# Changing a nanobody against a fungal A/B barrel protein

The surface covered by this nanobody had two parts: a helical stretch, where hydrophobic side chains and small glycines lay between glutamates, and a nearby β-strand with backbone groups available for hydrogen bonding. Both belonged to a stress-response A/B barrel domain-containing protein from leotiomyceta.

Target sequence: MAIYHIVLFKLKPGVTQTQISTLRTAGAALVGRIPGLRSFKLGPPLASTAFLAQGWELGVHTVFDNEETLLGYVGHEAHKEFQRLREPMTTEILAFDMEFDE

Starting nanobody: QVQLQESGGGLVQAGGSLRLSCAASGNLSGLLFMGWYRQAPGKERELVAGITRKGRTNYADSVKGRFTISRDNAKNTVYLQMNSLKPEDTAVYYCAVVMARFGRFNEMKAYWGQGTQVTVSS

The two are predicted to dock like this:
Amino acid sequence: MAIYHIVLFKLKPGVTQTQISTLRTAGAALVGRIPGLRSFKLGPPLASTAFLAQGWELGVHTVFDNEETLLGYVGHEAHKEFQRLREPMTTEILAFDMEFDE
Amino acid sequence: QVQLQESGGGLVQAGGSLRLSCAASGNLSGLLFMGWYRQAPGKERELVAGITRKGRTNYADSVKGRFTISRDNAKNTVYLQMNSLKPEDTAVYYCAVVMARFGRFNEMKAYWGQGTQVTVSS
């Protein structure tokens, strides 16, 4: 069962578009470095429906081969480096993980 | 809040075996995954073997067939049986747990042991 690992963030005041672009680039670079990570996408809410986002300002969508590769990713050194960039930018996190058949 | 005690590392000749143990204690609410990572000099720390709450395992390709992870749920302890050891397996081995966190930061986070040296001589 493949996993969609979806994470939403609220941002600290003063976070810039340059900081967000740096984070997006860092996350994209994880694909190919972390076993079982198939895709990493990061971006803001869609402008036309952003009024529904209830204050969530940035989202990450990742796809993993299975649950155990998702859980192994949490401890991976490359993921830790991404977290060091992300942690000073964010005030709240919501993770939503779902299984799907392929 | 979570404490990890590792044991079982050491020096062994190629072809030999070692068994690593890691006992987790403290607040284990939200425990999702326990495992072993390793870091050789000049390399990234990599997953060696891990086991989920349901017992599903994840092995690095380089150790499949040689290493076996198991856990004792009553003791919150994981074991790594390392057979057919090679010089390439030389590294510091770190026990880790992945825990759910709740509150403003609803996420998963890894907690680490101090590491134990495994040295495989040719």
């Amino acid at each position: 069962m493949a996993i969609y690992h979806i994470v939403l963030f609220k941002l600290k005041p003063g976070v810039t578009q340059t900081q967000i672009s740096t984070l997006r680039t860092a996350g994209a670079a994880l694909v190919g470095r972390i076993p079982g990570l198939r895709s990493f996408k990061l971006g803001p809410p869609l402008a036309s429906t952003a009024f529904l986002a209830q204050g969530w300002e940035l989202g990450v969508h990742t796809v993993f081969d299975n649950e155990e590769t998702l859980l192994g990713y949490v401890g991976h050194e490359a993921h830790k480096e991404f977290q060091r960039l992300r942690e000073p930018m964010t005030t709240e996190i919501l993770a939503f993980d779902m299984e799907f058949d392929e | 809040q979570v404490q990890l005690q590792e044991s079982g590392g050491g020096l062994v000749q190629a072809g030999g075996s070692l068994r690593l143990s890691c006992a987790a204690s403290g607040n284990l609410s939200g425990l999702l995954f326990m495992g072993w990572y390793r870091q050789a000099p000049g390399k990234e720390r990599e997953l060696v073997a891990g086991i989920t709450r349901k017992g599903r395992t994840n092995y690095a390709d380089s150790v499949k067939g040689r290493f076996t992870i198991s856990r004792d749920n009553a003791k919150n302890t994981v074991y790594l049986q390392m057979n057919s050891l090679k010089p390439e397996d030389t590294a510091v081995y770190y026990c880790a747990v992945v825990m759910a966190r709740f509150g403003r930061f609803n996420e998963m986070k890894a907690y680490w042991g101090q590491g134990t040296q495994v040295t495989v001589s040719s």

Numbering runs sequentially along each chain and follows no antibody scheme. The binder's CDR1 and CDR2 loops met target E68, L71 and G72, while its framework reached target G72, G75, E77 and R33. CDR3 ran along the target strand from T91 to A95 and also covered helical L70 and V74.

All structures and binding effects here are computational estimates that only experiments could confirm. Each mutant was made from the best design so far, the incumbent.

Mutant 1. E107D, in CDR3, was predicted to strengthen binding and became the incumbent. The glutamate had formed a salt bridge with target R86 and rested against target I93. The shorter aspartate kept only the I93 contact. Elsewhere, binder M108 reached target L71, and binder R101 came close to the like-charged target R86. The added packing may have outweighed the poorer electrostatics, but the contacts did not clearly explain the gain.

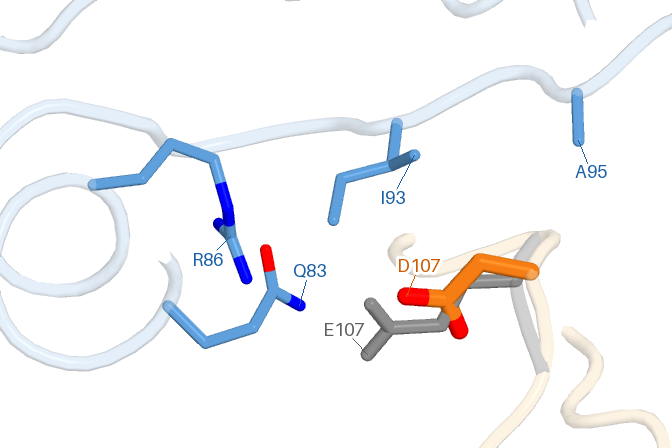
E107D near target R86 and I93, with the old side chain in gray, the new one in orange and target residues in blue. Dashes in these pictures mark polar contacts in a single prediction; the text follows the consensus of the predictions, so the two can differ.

Mutant 2. G30S/F33Y, both in CDR1, outperformed the incumbent in silico and was carried forward. Position 30 made no lasting target contact before or after. Tyrosine at 33 preserved the ring's packing against target L71 and G72 and added target E68, a plausible neighbour for its polar tip. Credit could not be divided from this mutant alone.

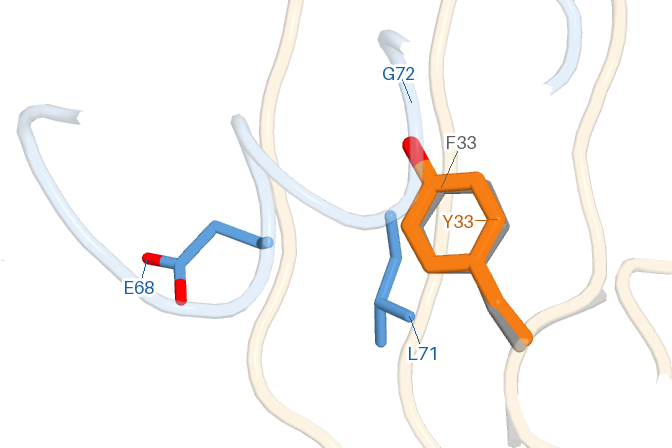
F33Y beside target E68, L71 and G72.

Mutant 3. N58M/N106S was expected to reduce affinity sharply and was dropped. In CDR2, N58 had hydrogen-bonded to the backbone of target E68, a role that methionine's side chain cannot fill. In CDR3, N106 had paired backbone to backbone with target I93 and A95 while touching L94. The mutant could not be placed reliably on the target, and either change might have been responsible.

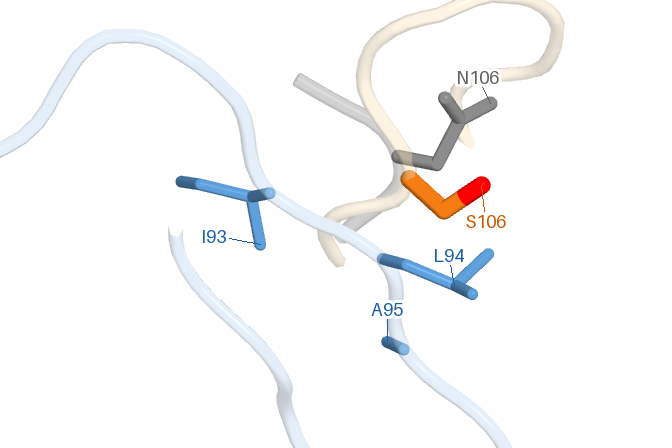
N106S alongside target I93, L94 and A95.

Mutant 4. V98D/F105S was far inferior by the score. In the incumbent's CDR3, V98 sat against target V74, and F105 lay over target T91 and I93. No dependable complex emerged for the mutant. Putting a charge beside a valine and removing an aromatic ring could both have undermined hydrophobic packing.

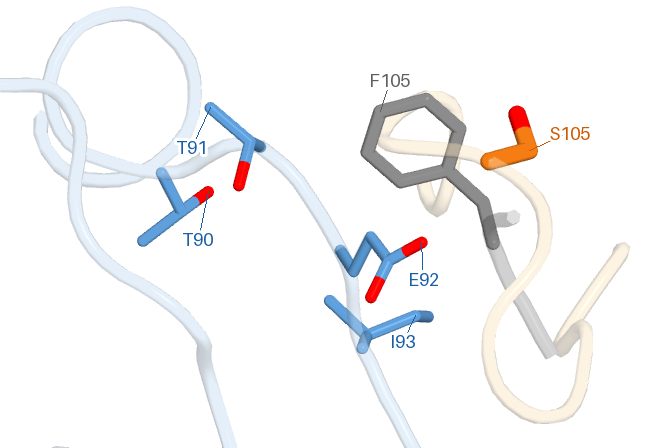
F105S with target T91, E92 and I93.

Mutant 5. L32V/F105I underperformed badly in silico. Binder L32, in CDR1, had touched target L71, while binder F105 covered the strand. Both replacements remained hydrophobic, yet the binding mode became uncertain. Reach and shape may therefore matter at one or both sites, since the new β-branched side chains were smaller.

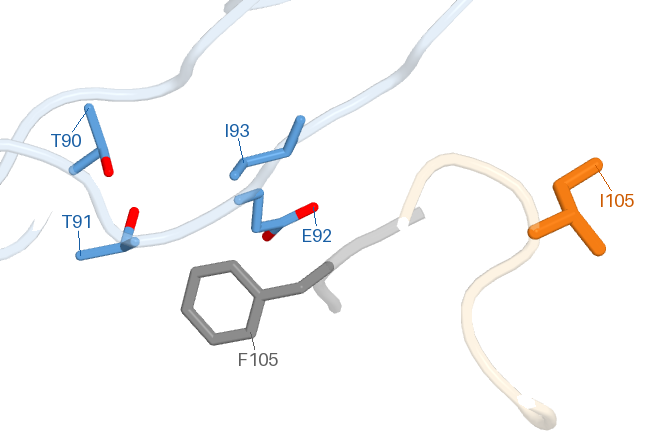
F105I laid onto the incumbent's pose, near target T91 and I93.

Mutant 6. R104S/N106Y was predicted to weaken binding greatly. Both CDR3 positions had hydrogen-bonded to the target strand through their backbones, and the mutant had no trustworthy placement. Such bonds do not directly involve side chains, but a bulky tyrosine or an altered loop shape might still have disturbed them.

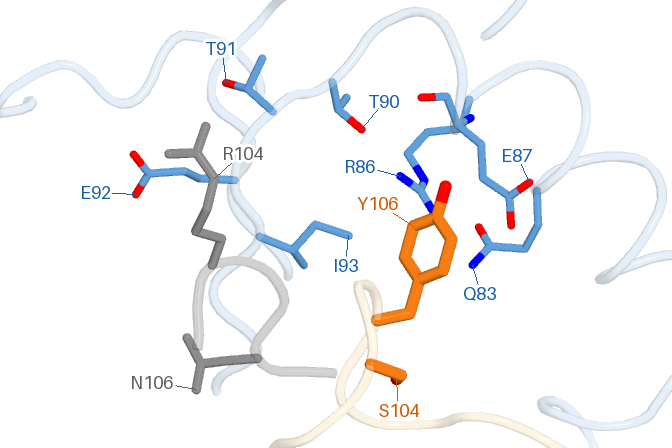
R104S and N106Y overlaid on the incumbent's pose, with target residues including R86, T91, E92 and I93.

Mutant 7. Y33F/R104P was about level by the score, so the incumbent stayed. Phenylalanine lost the contact with target E68 but held L71 and G72, suggesting that the hydroxyl was dispensable here. Proline retained the backbone hydrogen bond to target I93. Because proline has no amide hydrogen, position 104 presumably contributed its carbonyl.

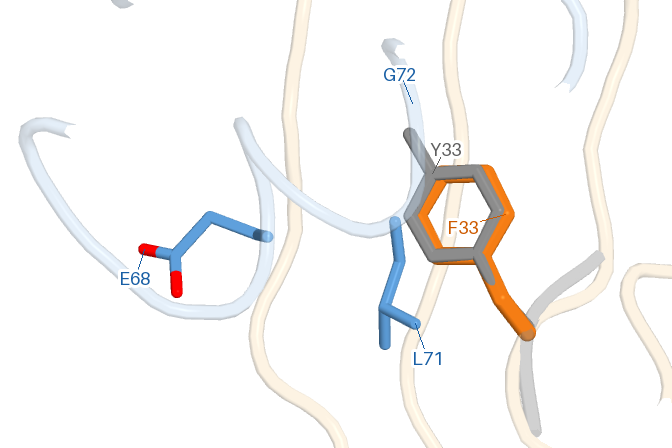
Y33F next to target E68, L71 and G72.

Mutant 8. For Y33D/M108E, the prediction was much weaker binding. Binder Y33 had covered target E68, L71 and G72, and binder M108 had nestled among target L70, L71 and V74. No credible arrangement replaced these contacts. Carboxylates probably suited this patch poorly, being costly to bury and liable to repel the nearby target glutamates.

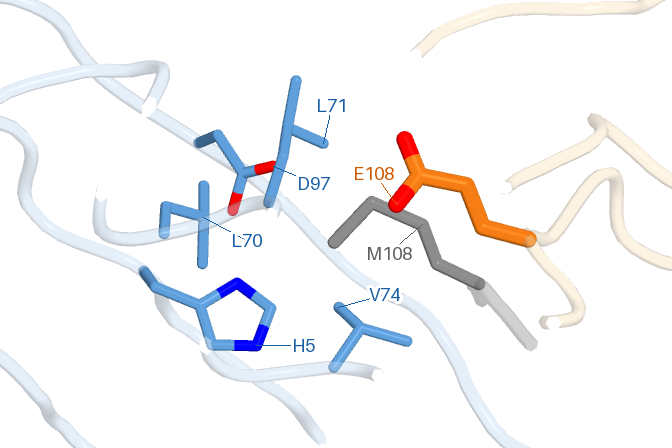
M108E superimposed on the incumbent's pose, among target L70, L71 and V74.

Mutant 9. R104L/A110S, both in CDR3, was greatly inferior by the score. Binder R104 had bonded to the backbone of target I93, and binder A110 had touched target V74. Serine might have been too polar for that spot, or leucine might have altered the loop, but the modelled complex was too uncertain to tell.

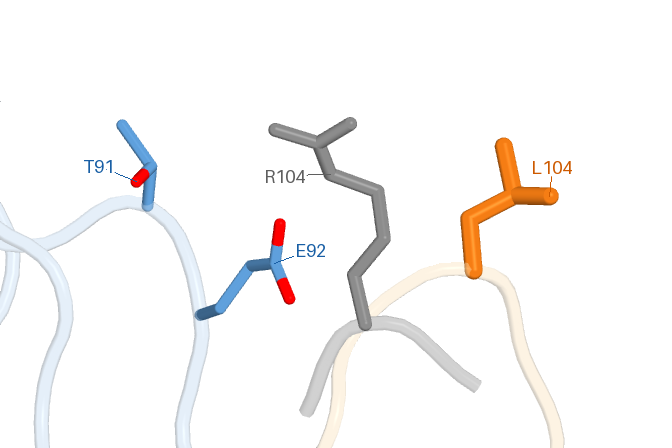
R104L placed on the incumbent's pose, near target T91 and E92.

Mutant 10. R104S alone was expected to reduce affinity severely. The nanobody lost its well-defined placement, so this change could have sufficed to sink mutant 6. The contacts did not explain why: arginine's only steady link was the backbone bond to target I93. Since proline had been tolerated, an effect on loop conformation seemed likelier than a need for positive charge.

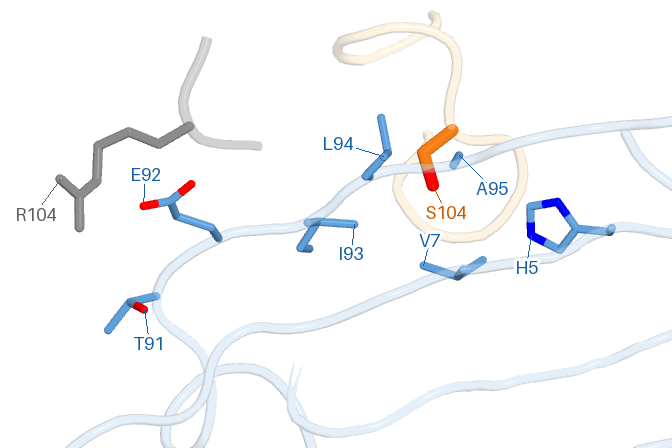
R104S laid onto the incumbent's pose, along the target strand from T91 to A95.

Mutant 11. L32Y/N106V underperformed by a wide margin in silico. The original binder residues had touched target L71 and the I93–A95 strand, respectively, and the mutant found no convincing fit. Tyrosine may have crowded the helix, or valine may have upset the strand pairing. As before, the effect of replacing N106 was not isolated.

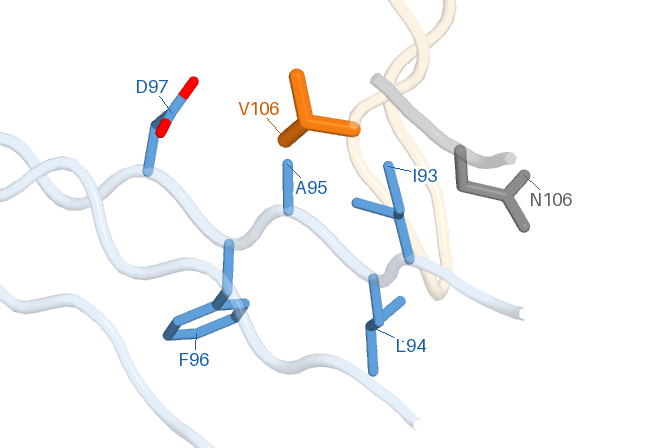
N106V overlaid on the incumbent's pose, beside target I93, L94 and A95.

Mutant 12. With R56H/A110W, predicted affinity fell steeply. R56, in CDR2, had formed a salt bridge with target E68, which a shorter, mostly neutral histidine would struggle to keep. Tryptophan probably needed more room than binder A110 had occupied against target V74. Without a reliable structure, both explanations remained inferences.

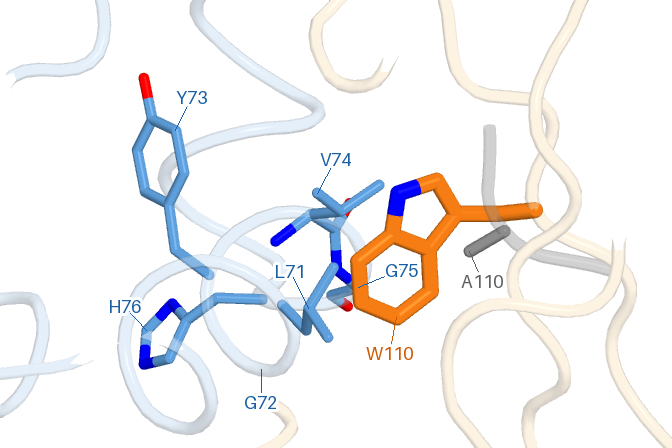
A110W superimposed on the incumbent's pose, near target V74, G75 and H76.

Mutant 13. M108L left predicted binding essentially unchanged and was not adopted. Methionine had reached target L70, L71 and V74, whereas leucine touched only V74. Binder F105 picked up target E92, and binder T52 lost target L71. Position 108 evidently accepted another hydrophobic side chain of similar size.

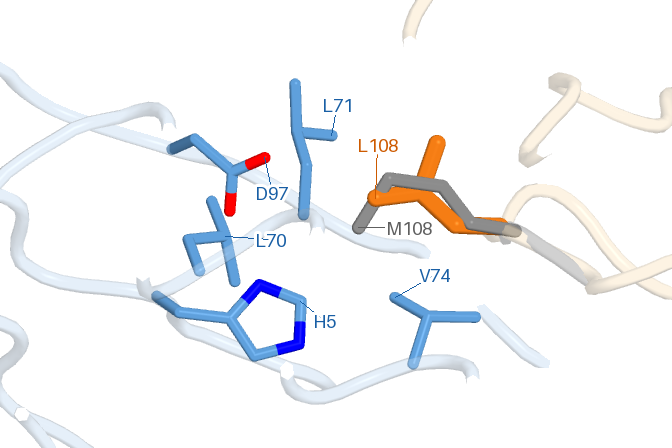
M108L with target L70, L71 and V74.

Mutant 14. T52Y/M108A was predicted to weaken binding drastically. T52, in CDR2, had fitted against target E67, E68 and L71, where tyrosine may have been too large. Alanine at 108 would have left the hydrophobic patch around target V74 less covered. The mutant's position was unresolved, and neither change could be singled out.

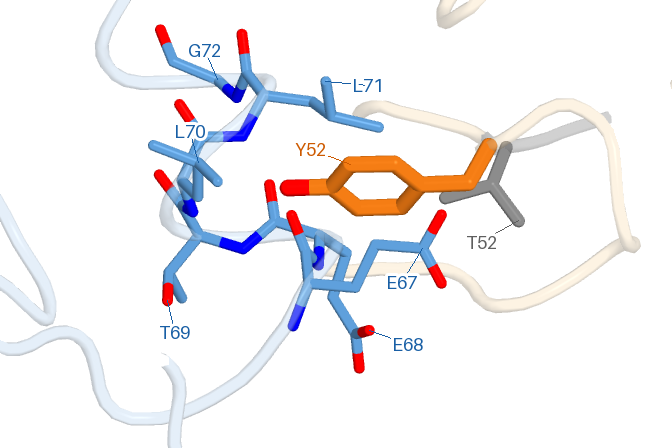
T52Y placed on the incumbent's pose, beside target E67, E68 and L71.

Mutant 15. N58H/M99V was expected to enhance affinity and took over as incumbent. Histidine kept asparagine's packing and hydrogen bond with target E68, while CDR3 position 99 had no stable target contact in either form. In the binder's framework, R45 gained a salt bridge with target E77, Y37 reached target H76, and E44 no longer sat near the like-charged target E81. Binder Y33 lost target E68, and binder M108 lost target L71. The benefit may have come from a small resettling of the interface, driven by either change or both.

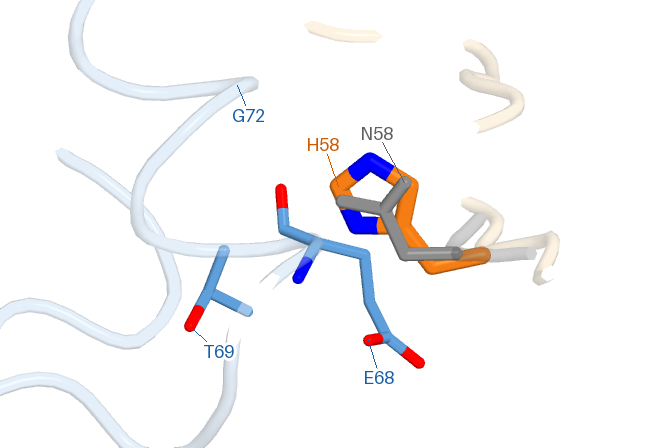
N58H near target E68, T69 and G72.

Mutant 16. D107L was far inferior to the new incumbent by the score and was discarded. Aspartate had rested against target I93, seemingly a suitable partner for leucine, yet no believable complex formed. Both acidic residues had supported an interface, suggesting that a negative or polar group suited this spot near target R86.

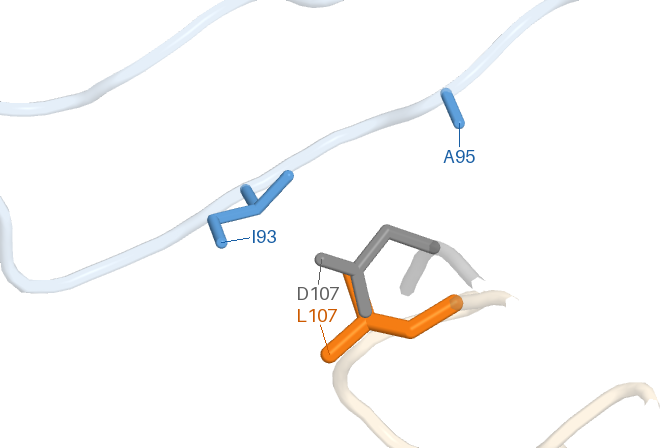
D107L laid onto the incumbent's pose, with target I93 and A95.

The best design overall was mutant 15, carrying G30S/F33Y/N58H/M99V/E107D. It was far superior to the starting nanobody by the score, and its interface was predicted with confidence.

Final sequence: QVQLQESGGGLVQAGGSLRLSCAASGNLSSLLYMGWYRQAPGKERELVAGITRKGRTHYADSVKGRFTISRDNAKNTVYLQMNSLKPEDTAVYYCAVVVARFGRFNDMKAYWGQGTQVTVSS

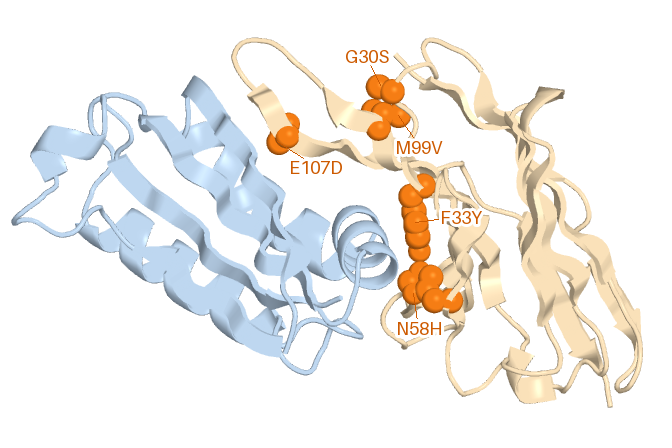
The final complex, with the target in pale blue, the binder in pale orange and side chains that differ from the start as orange spheres.

Against this target, the predictions favored a binder that paired its CDR3 backbone at 104 and 106 with target I93 and A95 while covering the helical patch at L70, L71 and V74. The better designs kept leucine at binder position 32, an aromatic ring at 33 and 105, valine at 98, asparagine at 106, methionine or leucine at 108, and small residues at 52 and 110. Around that core, they offered a hydrogen-bond donor at 58 and arginines at 45 and 56 facing the target's glutamates.

The clearest computed preferences came from single changes: aspartate over glutamate at 107, no leucine there, and no serine at 104, where arginine or proline served. The paired changes argued, less specifically, against placing charges on the hydrophobic patch, shrinking the side chains that covered it or the strand, and putting large rings where small residues had fitted.